Q: How can an antibody grip a site that mixes a strand's exposed backbone, small hydrophobic side chains and charged loops? The target is a DNA-binding protein from Streptomyces.

Target: MSARLLSIPAVAAALDVNRRTVYRFIAAGELPVVDLRTGVGRSRVRVPAAGLEEFITGRSVTVSRPRC

Starting Fv: VH: QVQLVQSGAEVKKPGSSVKVSCKASGGSIRRLLISWVRQAPGQGLEWMGWIYSLLGLENYAQKFQGRVIITADESSNTAYMELNSLKSEDTAVYYCAKGEVTVPRIGTYRIEGIFGIWGQGTMVTVSS VL: DIVLTQTPLSLPVSLGDQASISCRSSQSLLHSDGETSLHWYLQKPGQSPKLLIYKASNRFSGVPDRFSGSGSGTDFTLKISRVEAEDLGVYFCSQGSSDLLVTFGAGTKLELK

Predicted structure:
């Protein structure tokens, strides 16, 4: 059950959107993030892989869809 | 108030495995950051890893990577630590502890290694 | 890995003494948001560790005000203004930096002369 943390560029690539769109999803509370609070002048948030999977599942047709 | 109660002492042979349980009350294990820390007799504290089930996350100290598996079972509200390929130097008291997770704004999580609540400890003795 | 070095390893005292315990980190523990990830625990004989001070200087709930923490960056101090018998045991510093790893110092045993 281990999950990894994804950078914002990695999430943008996985969703085929720009980073600004990913930040909008975060601001809306649709994608969870972990705040690492490290690094000067660098992105300090990461997206849990499980959170991205749930985000993708929630935006597809969900009526009667089995989960795996 | 969250409380953590651990399983009883175990005696194991080298090469075997041990699985220590940590039952939570006063809160859902899914929303608790559960960390495992061990202490060999007369020695200091050694962090092993943590699990945070809400986000599907776990992390392990490099020393234990590949030998330790930390899990949680929501139905029993219990976390587990399994240590494989036991050696005599694995003889220790094993603690579970609740770490802190703060949510400064919706959807943003801060995982902190601050352990305010500890289980009572489980002695694991590895001897031939 | 971040290494925490505690000094002294053993601190003999008389009851009523002031005690001072140092913890030095191999790397700065100051986060970009200004918080410091250095914490202090007391383990009394036969007991689980108990949190005393978190984030360098904040007393945990129920901890007497004779305990204080100070320092920043790499050098930290725990002070006990008047040692009582219930304060005897081993003191550990720990760090929980935002790399999601935890380490402990080797401990300082506070004991009677």
């Amino acid at each position: 059950m281990s999950a990894r943390l994804l950078s914002i560029p990695a999430v943008a690539a996985a969703l085929d959107v720009n980073r600004r769109t990913v930040y909008r999803f975060i601001a809306a509370g649709e994608l969870p993030v972990v705040d690492l609070r490290t690094g000067v002048g660098r992105s300090r948030v990461r997206v849990p892989a499980a959170g991205l999977e749930e985000f993708i599942t929630g935006r597809s047709v969900t009526v009667s869809r089995p989960r795996c | 108030q969250v409380q953590l109660v651990q399983s009883g002492a175990e005696v194991k042979k080298p090469g075997s495995s041990v699985k220590v349980s940590c039952k939570a009350s006063g809160g859902s294990i899914r929303r608790l950051l559960i960390s495992w820390v061990r202490q060999a007799p007369g020695q200091g504290l050694e962090w092993m890893g943590w699990i945070y089930s809400l986000l599907g996350l776990e992390n392990y100290a490099q020393k234990f990577q590949g030998r330790v598996i930390i899990t949680a079972d929501e139905s029993s509200n219990t976390a587990y630590m399994e240590l494989n390929s036991l050696k005599s130097e694995d003889t220790a008291v094993y603690y579970c502890a609740k770490g802190e997770v703060t949510v400064p704004r919706i959807g943003t999580y801060r995982i902190e290694g601050i352990f305010g609540i500890w289980g009572q400890g489980t002695m694991v003795t590895v001897s031939s | 890995d971040i290494v925490l070095t505690q000094t002294p390893l053993s601190l003999p005292v008389s009851l009523g003494d002031q005690a001072s315990i140092s913890c030095r980190s191999s790397q700065s523990l100051l986060h970009s948001d200004g918080e410091t990830s250095l914490h202090w625990y007391l383990q009394k004989p036969g007991q689980s560790p108990k949190l005393l001070i978190y984030k360098a200087s904040n007393r945990f709930s129920g901890v007497p005000d004779r305990f204080s923490g100070s320092g920043s960056g790499t050098d930290f101090t725990l002070k006990i203004s008047r040692v009582e018998a219930e304060d005897l045991g081993v003191y550990f510093c720990s760090q929980g930096s935002s790399d999601l790893l935890v380490t402990f110092g080797a401990g300082t045993k506070l004991e009677l002369k």

A: It must replace the hydrogen bonds that water supplies while covering the nonpolar patches. In the starting model, CDR-H3 runs along V33 to D35, CDR-H2 covers L5 and P48, and the light chain meets L36 to T38. Binder residues carry H: or L:, target residues have no prefix, and numbering is sequential along each chain. All structures and outcomes here are computed, and none is confirmed by experiment. Each variant is compared with the template, the best design so far.

Q: H:I111 rests against V34. What does H:I111V do?

A: Predicted binding is greatly reduced, and the model finds no reliable placement for the antibody. Valine is just one carbon smaller, which suggests that the fit here is exacting.

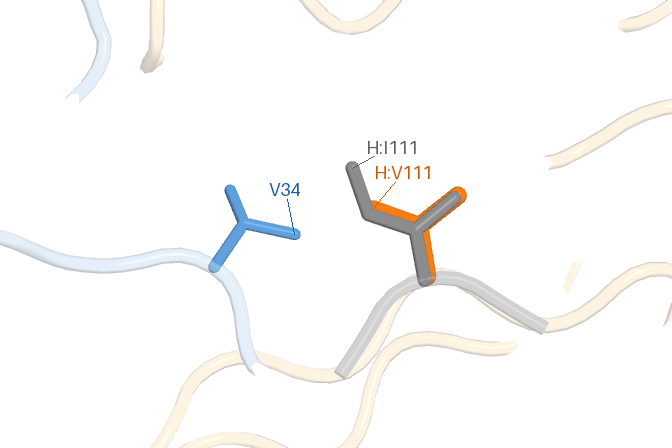
H:I111V beside V34, overlaid on the template's pose, with the old side chain gray, the new one orange and the target blue. Throughout, dashed lines are the polar contacts of just the one model drawn; the description keeps to bonds found in a majority of the models.

Q: H:E58 grazes M1 and S2, and H:G107 shares a backbone hydrogen bond with V33. What about H:E58D with H:G107M?

A: The pair outperforms the template in silico and replaces it. H:M107 keeps that bond and lies across G29, E30 and P32, while H:D58 only brushes S2 and L:D33 packs less against R37. Methionine plausibly covers surface that glycine leaves bare, though neither mutation is tested alone.

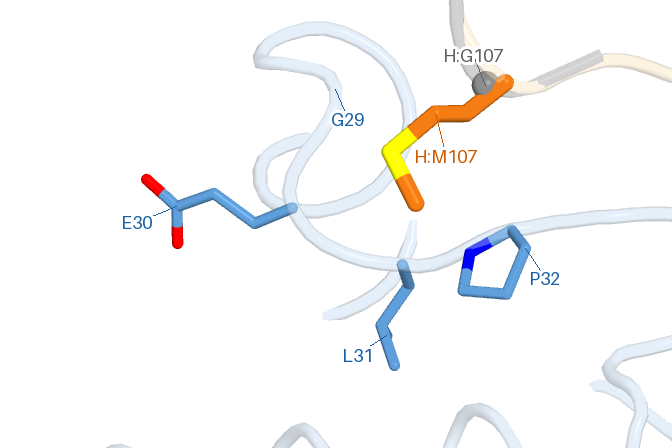
H:G107M with G29, E30, L31 and P32.

Q: H:L57 touches R4, L5 and P48, and H:Y109 bonds backbone to backbone with V33 and D35. How do H:L57Y and H:Y109F fare together?

A: They underperform in silico. H:F109 retains the backbone bonds, but H:Y57 keeps only L5. The ring may fit less well than leucine, although the lost hydroxyl at H:109 could also matter.

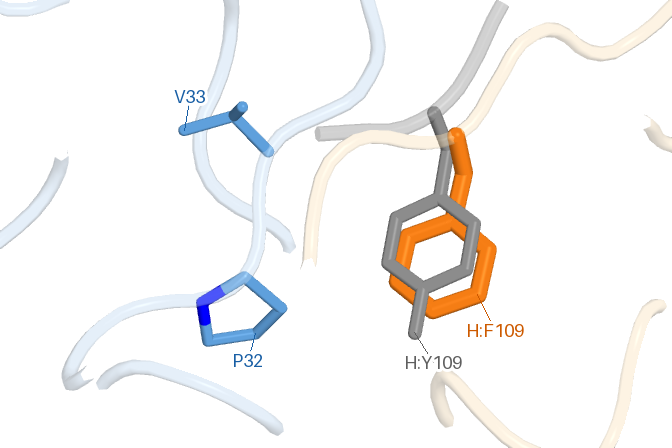
H:Y109F with P32 and V33.

Q: H:R110 forms a salt bridge with D35 and lies against the like-charged R37. And H:R110K?

A: It is predicted to be severely damaging. Lysine still touches R37 and L:D33 regains its packing there, but the D35 bridge disappears. Positive charge alone seems insufficient, perhaps because the bridge needs arginine's reach and forked tip.

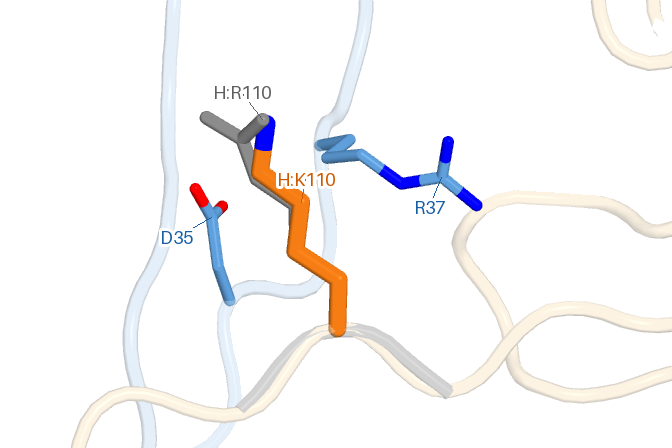
H:R110K with D35 and R37.

Q: H:I106 sits against G29. What follows from H:I106R?

A: Predicted binding is improved, and this becomes the template. Arginine keeps the contact and hydrogen-bonds to the G29 backbone, while H:D58 gains a backbone hydrogen bond to S2. A long hydrogen-bond donor probably suits the exposed backbone of this loop.

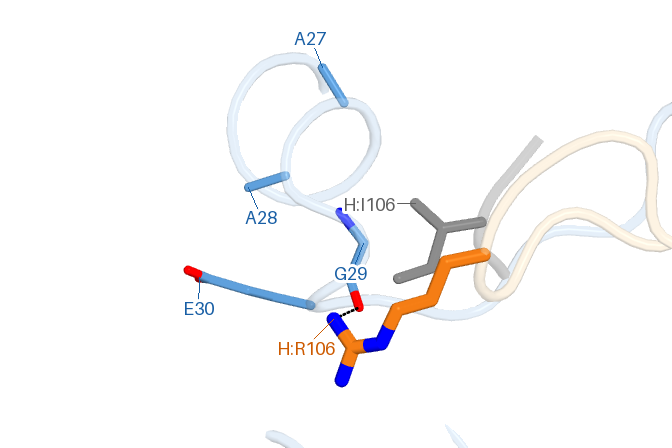
H:I106R with A27, A28, G29 and E30.

Q: L:L100 contacts L36. What happens with L:L100I?

A: The swap is predicted to be tolerated, with no gain, so the template stays. Isoleucine also reaches L36, and either isomer apparently supplies enough hydrocarbon. The H:D58 bond to S2 drops out at no evident cost.

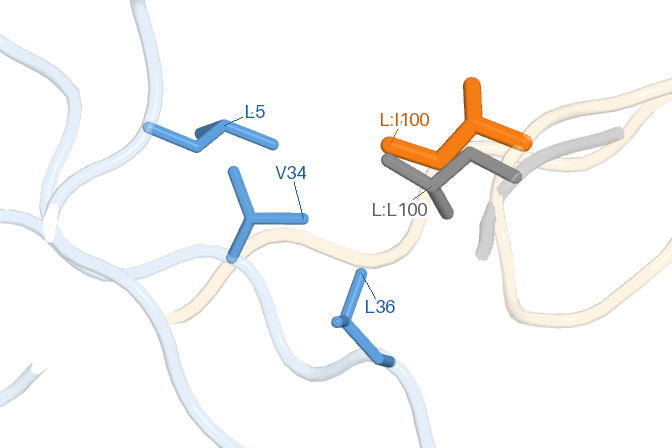
L:L100I with L5, V34 and L36.

Q: H:F115 has no lasting target contact, while L:H31 lies against R37 and hydrogen-bonds to its backbone. What of H:F115Y with L:H31Y?

A: The combination is predicted to be advantageous and is carried forward. L:Y31 gives up the hydrogen bond but stays against R37, and H:Y115 remains off the interface. A broader ring may suit the arginine, but an indirect effect of H:Y115 is also possible.

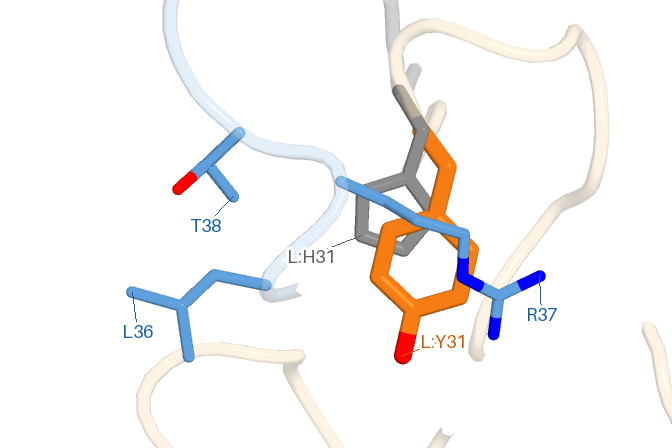
L:H31Y with L36, R37 and T38.

Q: H:L55 covers P48, and H:G56 makes a backbone hydrogen bond to R4. How about H:L55R with H:G56F?

A: Predicted binding is sharply reduced. H:R55 merely skims P32, P48 and E54, while H:F56 keeps the R4 bond and reaches A50. Farther away, H:I111 loses V34 and L:S32 loses its backbone pairing with R37. The extra bulk may lever the interface out of position.

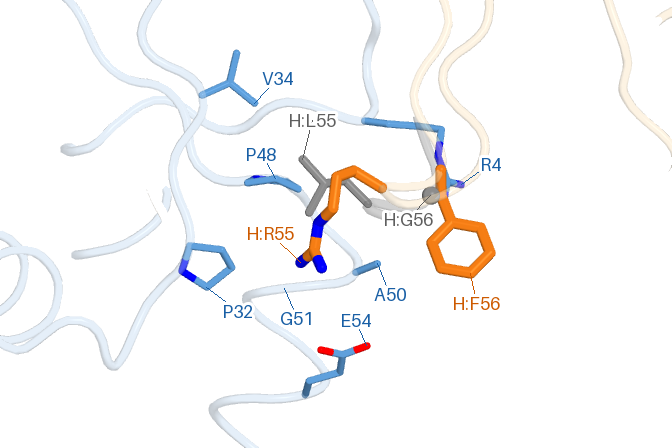
H:L55R and H:G56F with R4, P32, V34, P48, A50, G51 and E54.

Q: H:Y109 pairs with the V33 and D35 backbone, and L:E35 forms a salt bridge with R37. What do H:Y109S and L:E35V give?

A: This variant underperforms badly in silico. Serine keeps the backbone bonds, but valine only touches R37. The pose shifts, breaking the H:G56 and H:D58 bonds to R4 and S2 and the H:M107 contact with E30. The missing charge, the missing ring or both could be responsible.

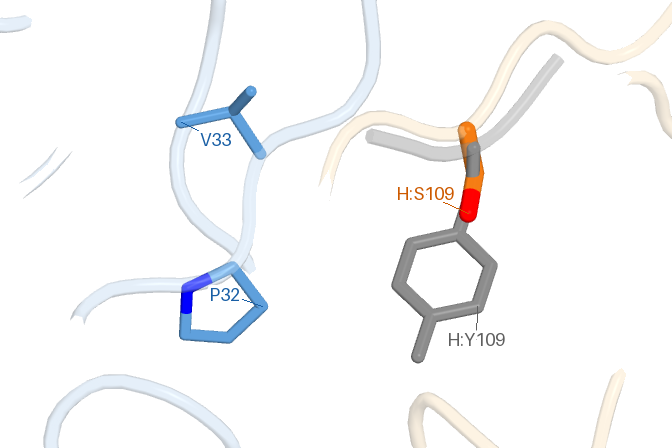
H:Y109S with P32 and V33.

Q: H:S53 makes no consistent contact with the target. What is the effect of H:S53P?

A: Predicted binding is essentially unchanged, and the mutation is not kept. Proline makes no steady contact either, and the loop seems to accommodate its rigidity.

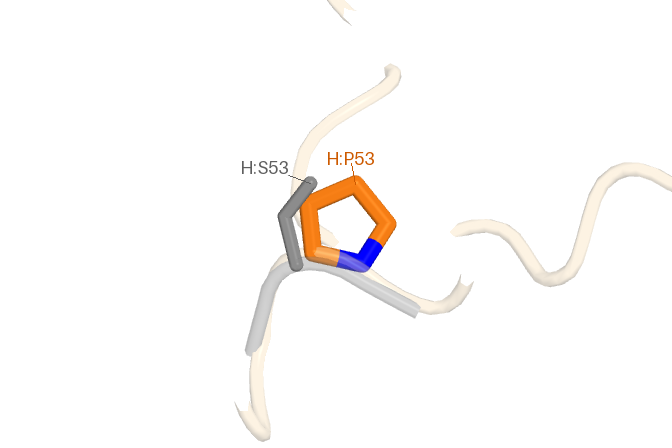
H:S53P, with no target residue near enough to draw.

Q: Back at H:I111, which touches V34, what does H:I111K do?

A: It is predicted to be highly damaging, leaving no trustworthy pose. A charge is probably costly against V34, and with the valine result this points to a need for both hydrophobicity and the proper size.

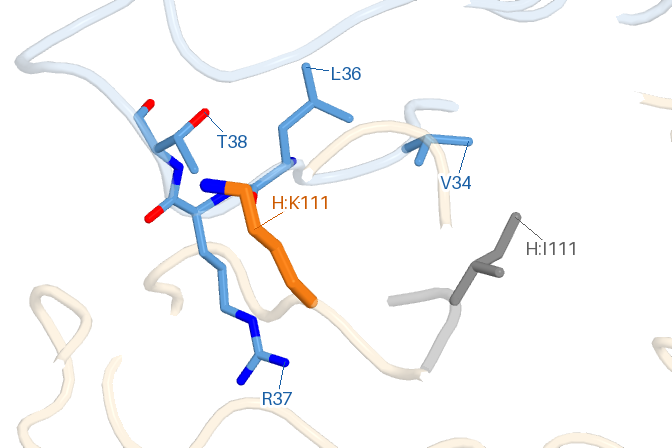
H:I111K overlaid on the template's pose, with V34, L36, R37 and T38.

Q: H:D58 has a backbone hydrogen bond to S2. And H:D58Y?

A: It underperforms by a wide margin in silico. H:Y58 bonds to and leans on R4 instead, and L:S32 touches G41, but the H:I111 contact with V34 and the L:S32 backbone pairing with R37 vanish. The ring may gain local contact by displacing the rest of the interface.

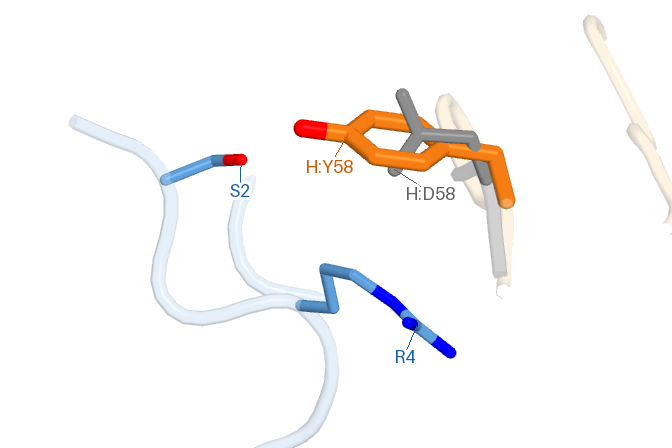
H:D58Y with S2 and R4.

Q: H:L57 meets R4, L5 and P48, while H:R110 bridges to D35 and touches R37. How does H:L57M with H:R110Y compare?

A: Predicted binding is much reduced. H:M57 trades R4 for V34, which H:Y109 now also touches, and the H:G56 and H:D58 bonds are lost. H:Y110 contacts D35 and R37 but cannot form a salt bridge. That echoes the lysine variant, although methionine may share the blame.

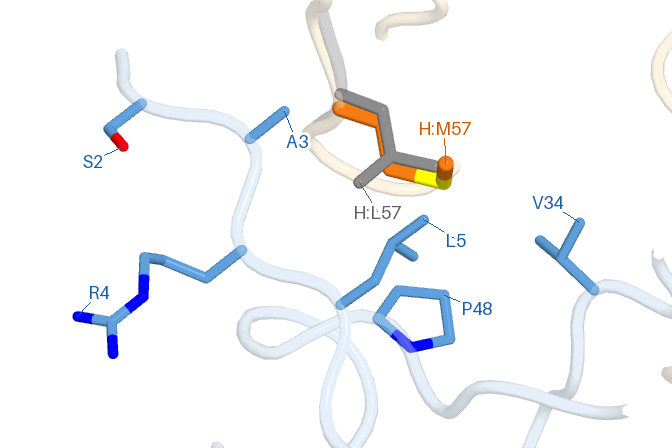
H:L57M with S2, A3, R4, L5, V34 and P48.

Q: L:G96 has no stable target contact. What comes of L:G96L?

A: It performs about level with the template in silico and is not adopted. Leucine makes no steady contact, L:S98 settles against T38, and H:I111 slips off V34. That this slip costs so little suggests isoleucine does more than touch V34, perhaps also shaping its own loop.

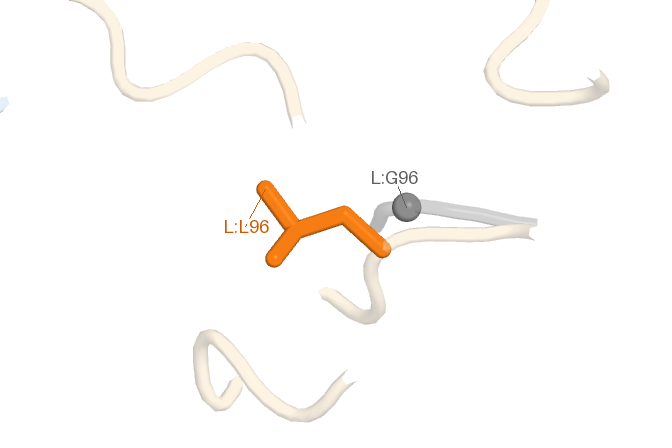
L:G96L, with no target residue within drawing range.

Q: L:S98 lightly touches T38, and L:L100 rests on L36. What about L:S98G with L:L100V?

A: Together they are predicted to be damaging. Glycine only grazes L36, and valine has no steady contact. Since isoleucine is tolerated at L:100, valine may simply be too short, though the glycine could contribute.

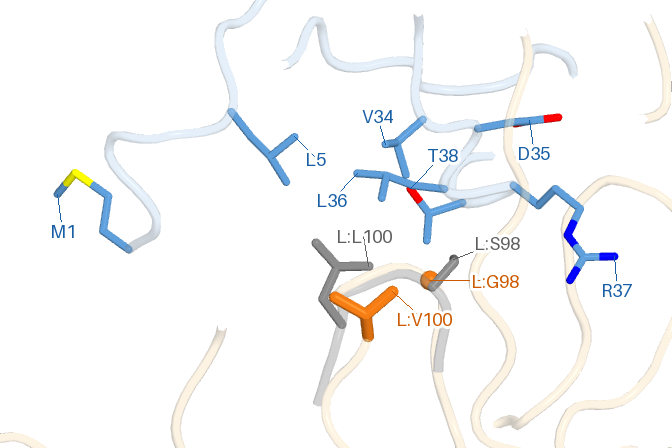
L:L100V and L:S98G with M1, L5, V34, D35, L36, R37 and T38.

Q: H:I111 and L:L100 contact V34 and L36, respectively. How do H:I111A and L:L100G fare?

A: Predicted binding is drastically reduced, and no dependable complex emerges. Both mutations strip away hydrophobic bulk, a likely cause that agrees with the other H:I111 variants, but their shares cannot be separated.

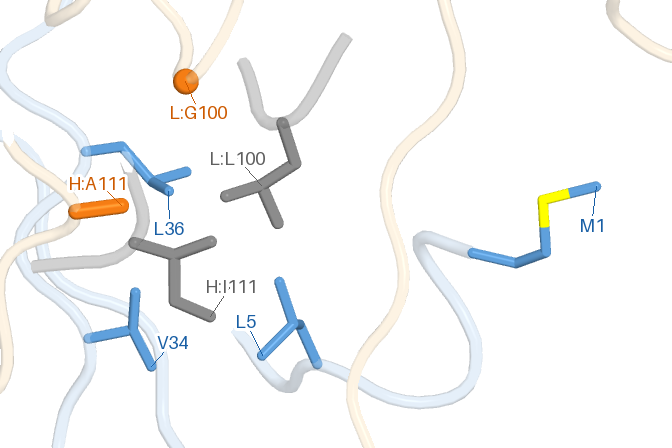
L:L100G and H:I111A with M1, L5, V34 and L36.

Q: Which design is best overall?

A: The one carrying H:E58D, H:I106R, H:G107M, H:F115Y and L:H31Y. It far outperforms the starting Fv in silico, and its interface is modelled with confidence.

Final Fv: VH: QVQLVQSGAEVKKPGSSVKVSCKASGGSIRRLLISWVRQAPGQGLEWMGWIYSLLGLDNYAQKFQGRVIITADESSNTAYMELNSLKSEDTAVYYCAKGEVTVPRRMTYRIEGIYGIWGQGTMVTVSS VL: DIVLTQTPLSLPVSLGDQASISCRSSQSLLYSDGETSLHWYLQKPGQSPKLLIYKASNRFSGVPDRFSGSGSGTDFTLKISRVEAEDLGVYFCSQGSSDLLVTFGAGTKLELK

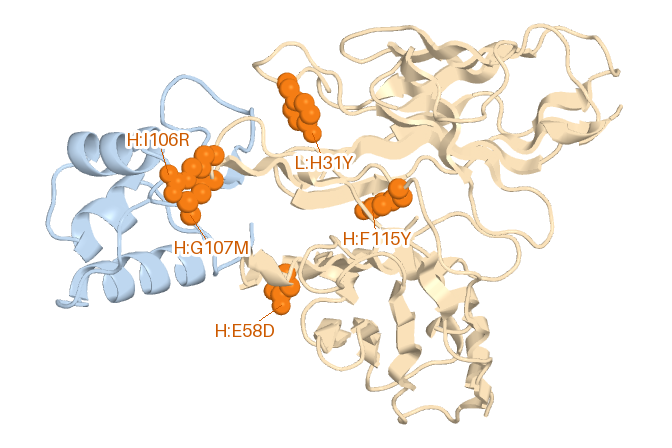
The whole final complex, with the target pale blue, the binder pale orange and side chains that differ from the start as orange spheres.

Q: What does this target want from a binder?

A: The predictions favor backbone pairing from H:107 and H:109 to V33 and D35, supported by isoleucine at H:111 against V34 and arginine at H:110 bridging to D35. Around R37 they favor the acidic H:E112, L:D33 and L:E35, with L:S32 holding its backbone. L36 suits leucine or isoleucine at L:100, and the L5 and P48 patch suits the leucines at H:55 and H:57.

Near G29 to P32, long side chains do well in the models. Arginine at H:106 helps on its own, whereas H:M107 and L:Y31, beside R37, each belong to a favorable pair.

The predictions argue against shrinking or charging H:111, losing the D35 salt bridge, and crowding H:55 to H:58 with aromatic rings. Variants that trim L:100 or remove the charge at L:35 also fare poorly, though only alongside other mutations.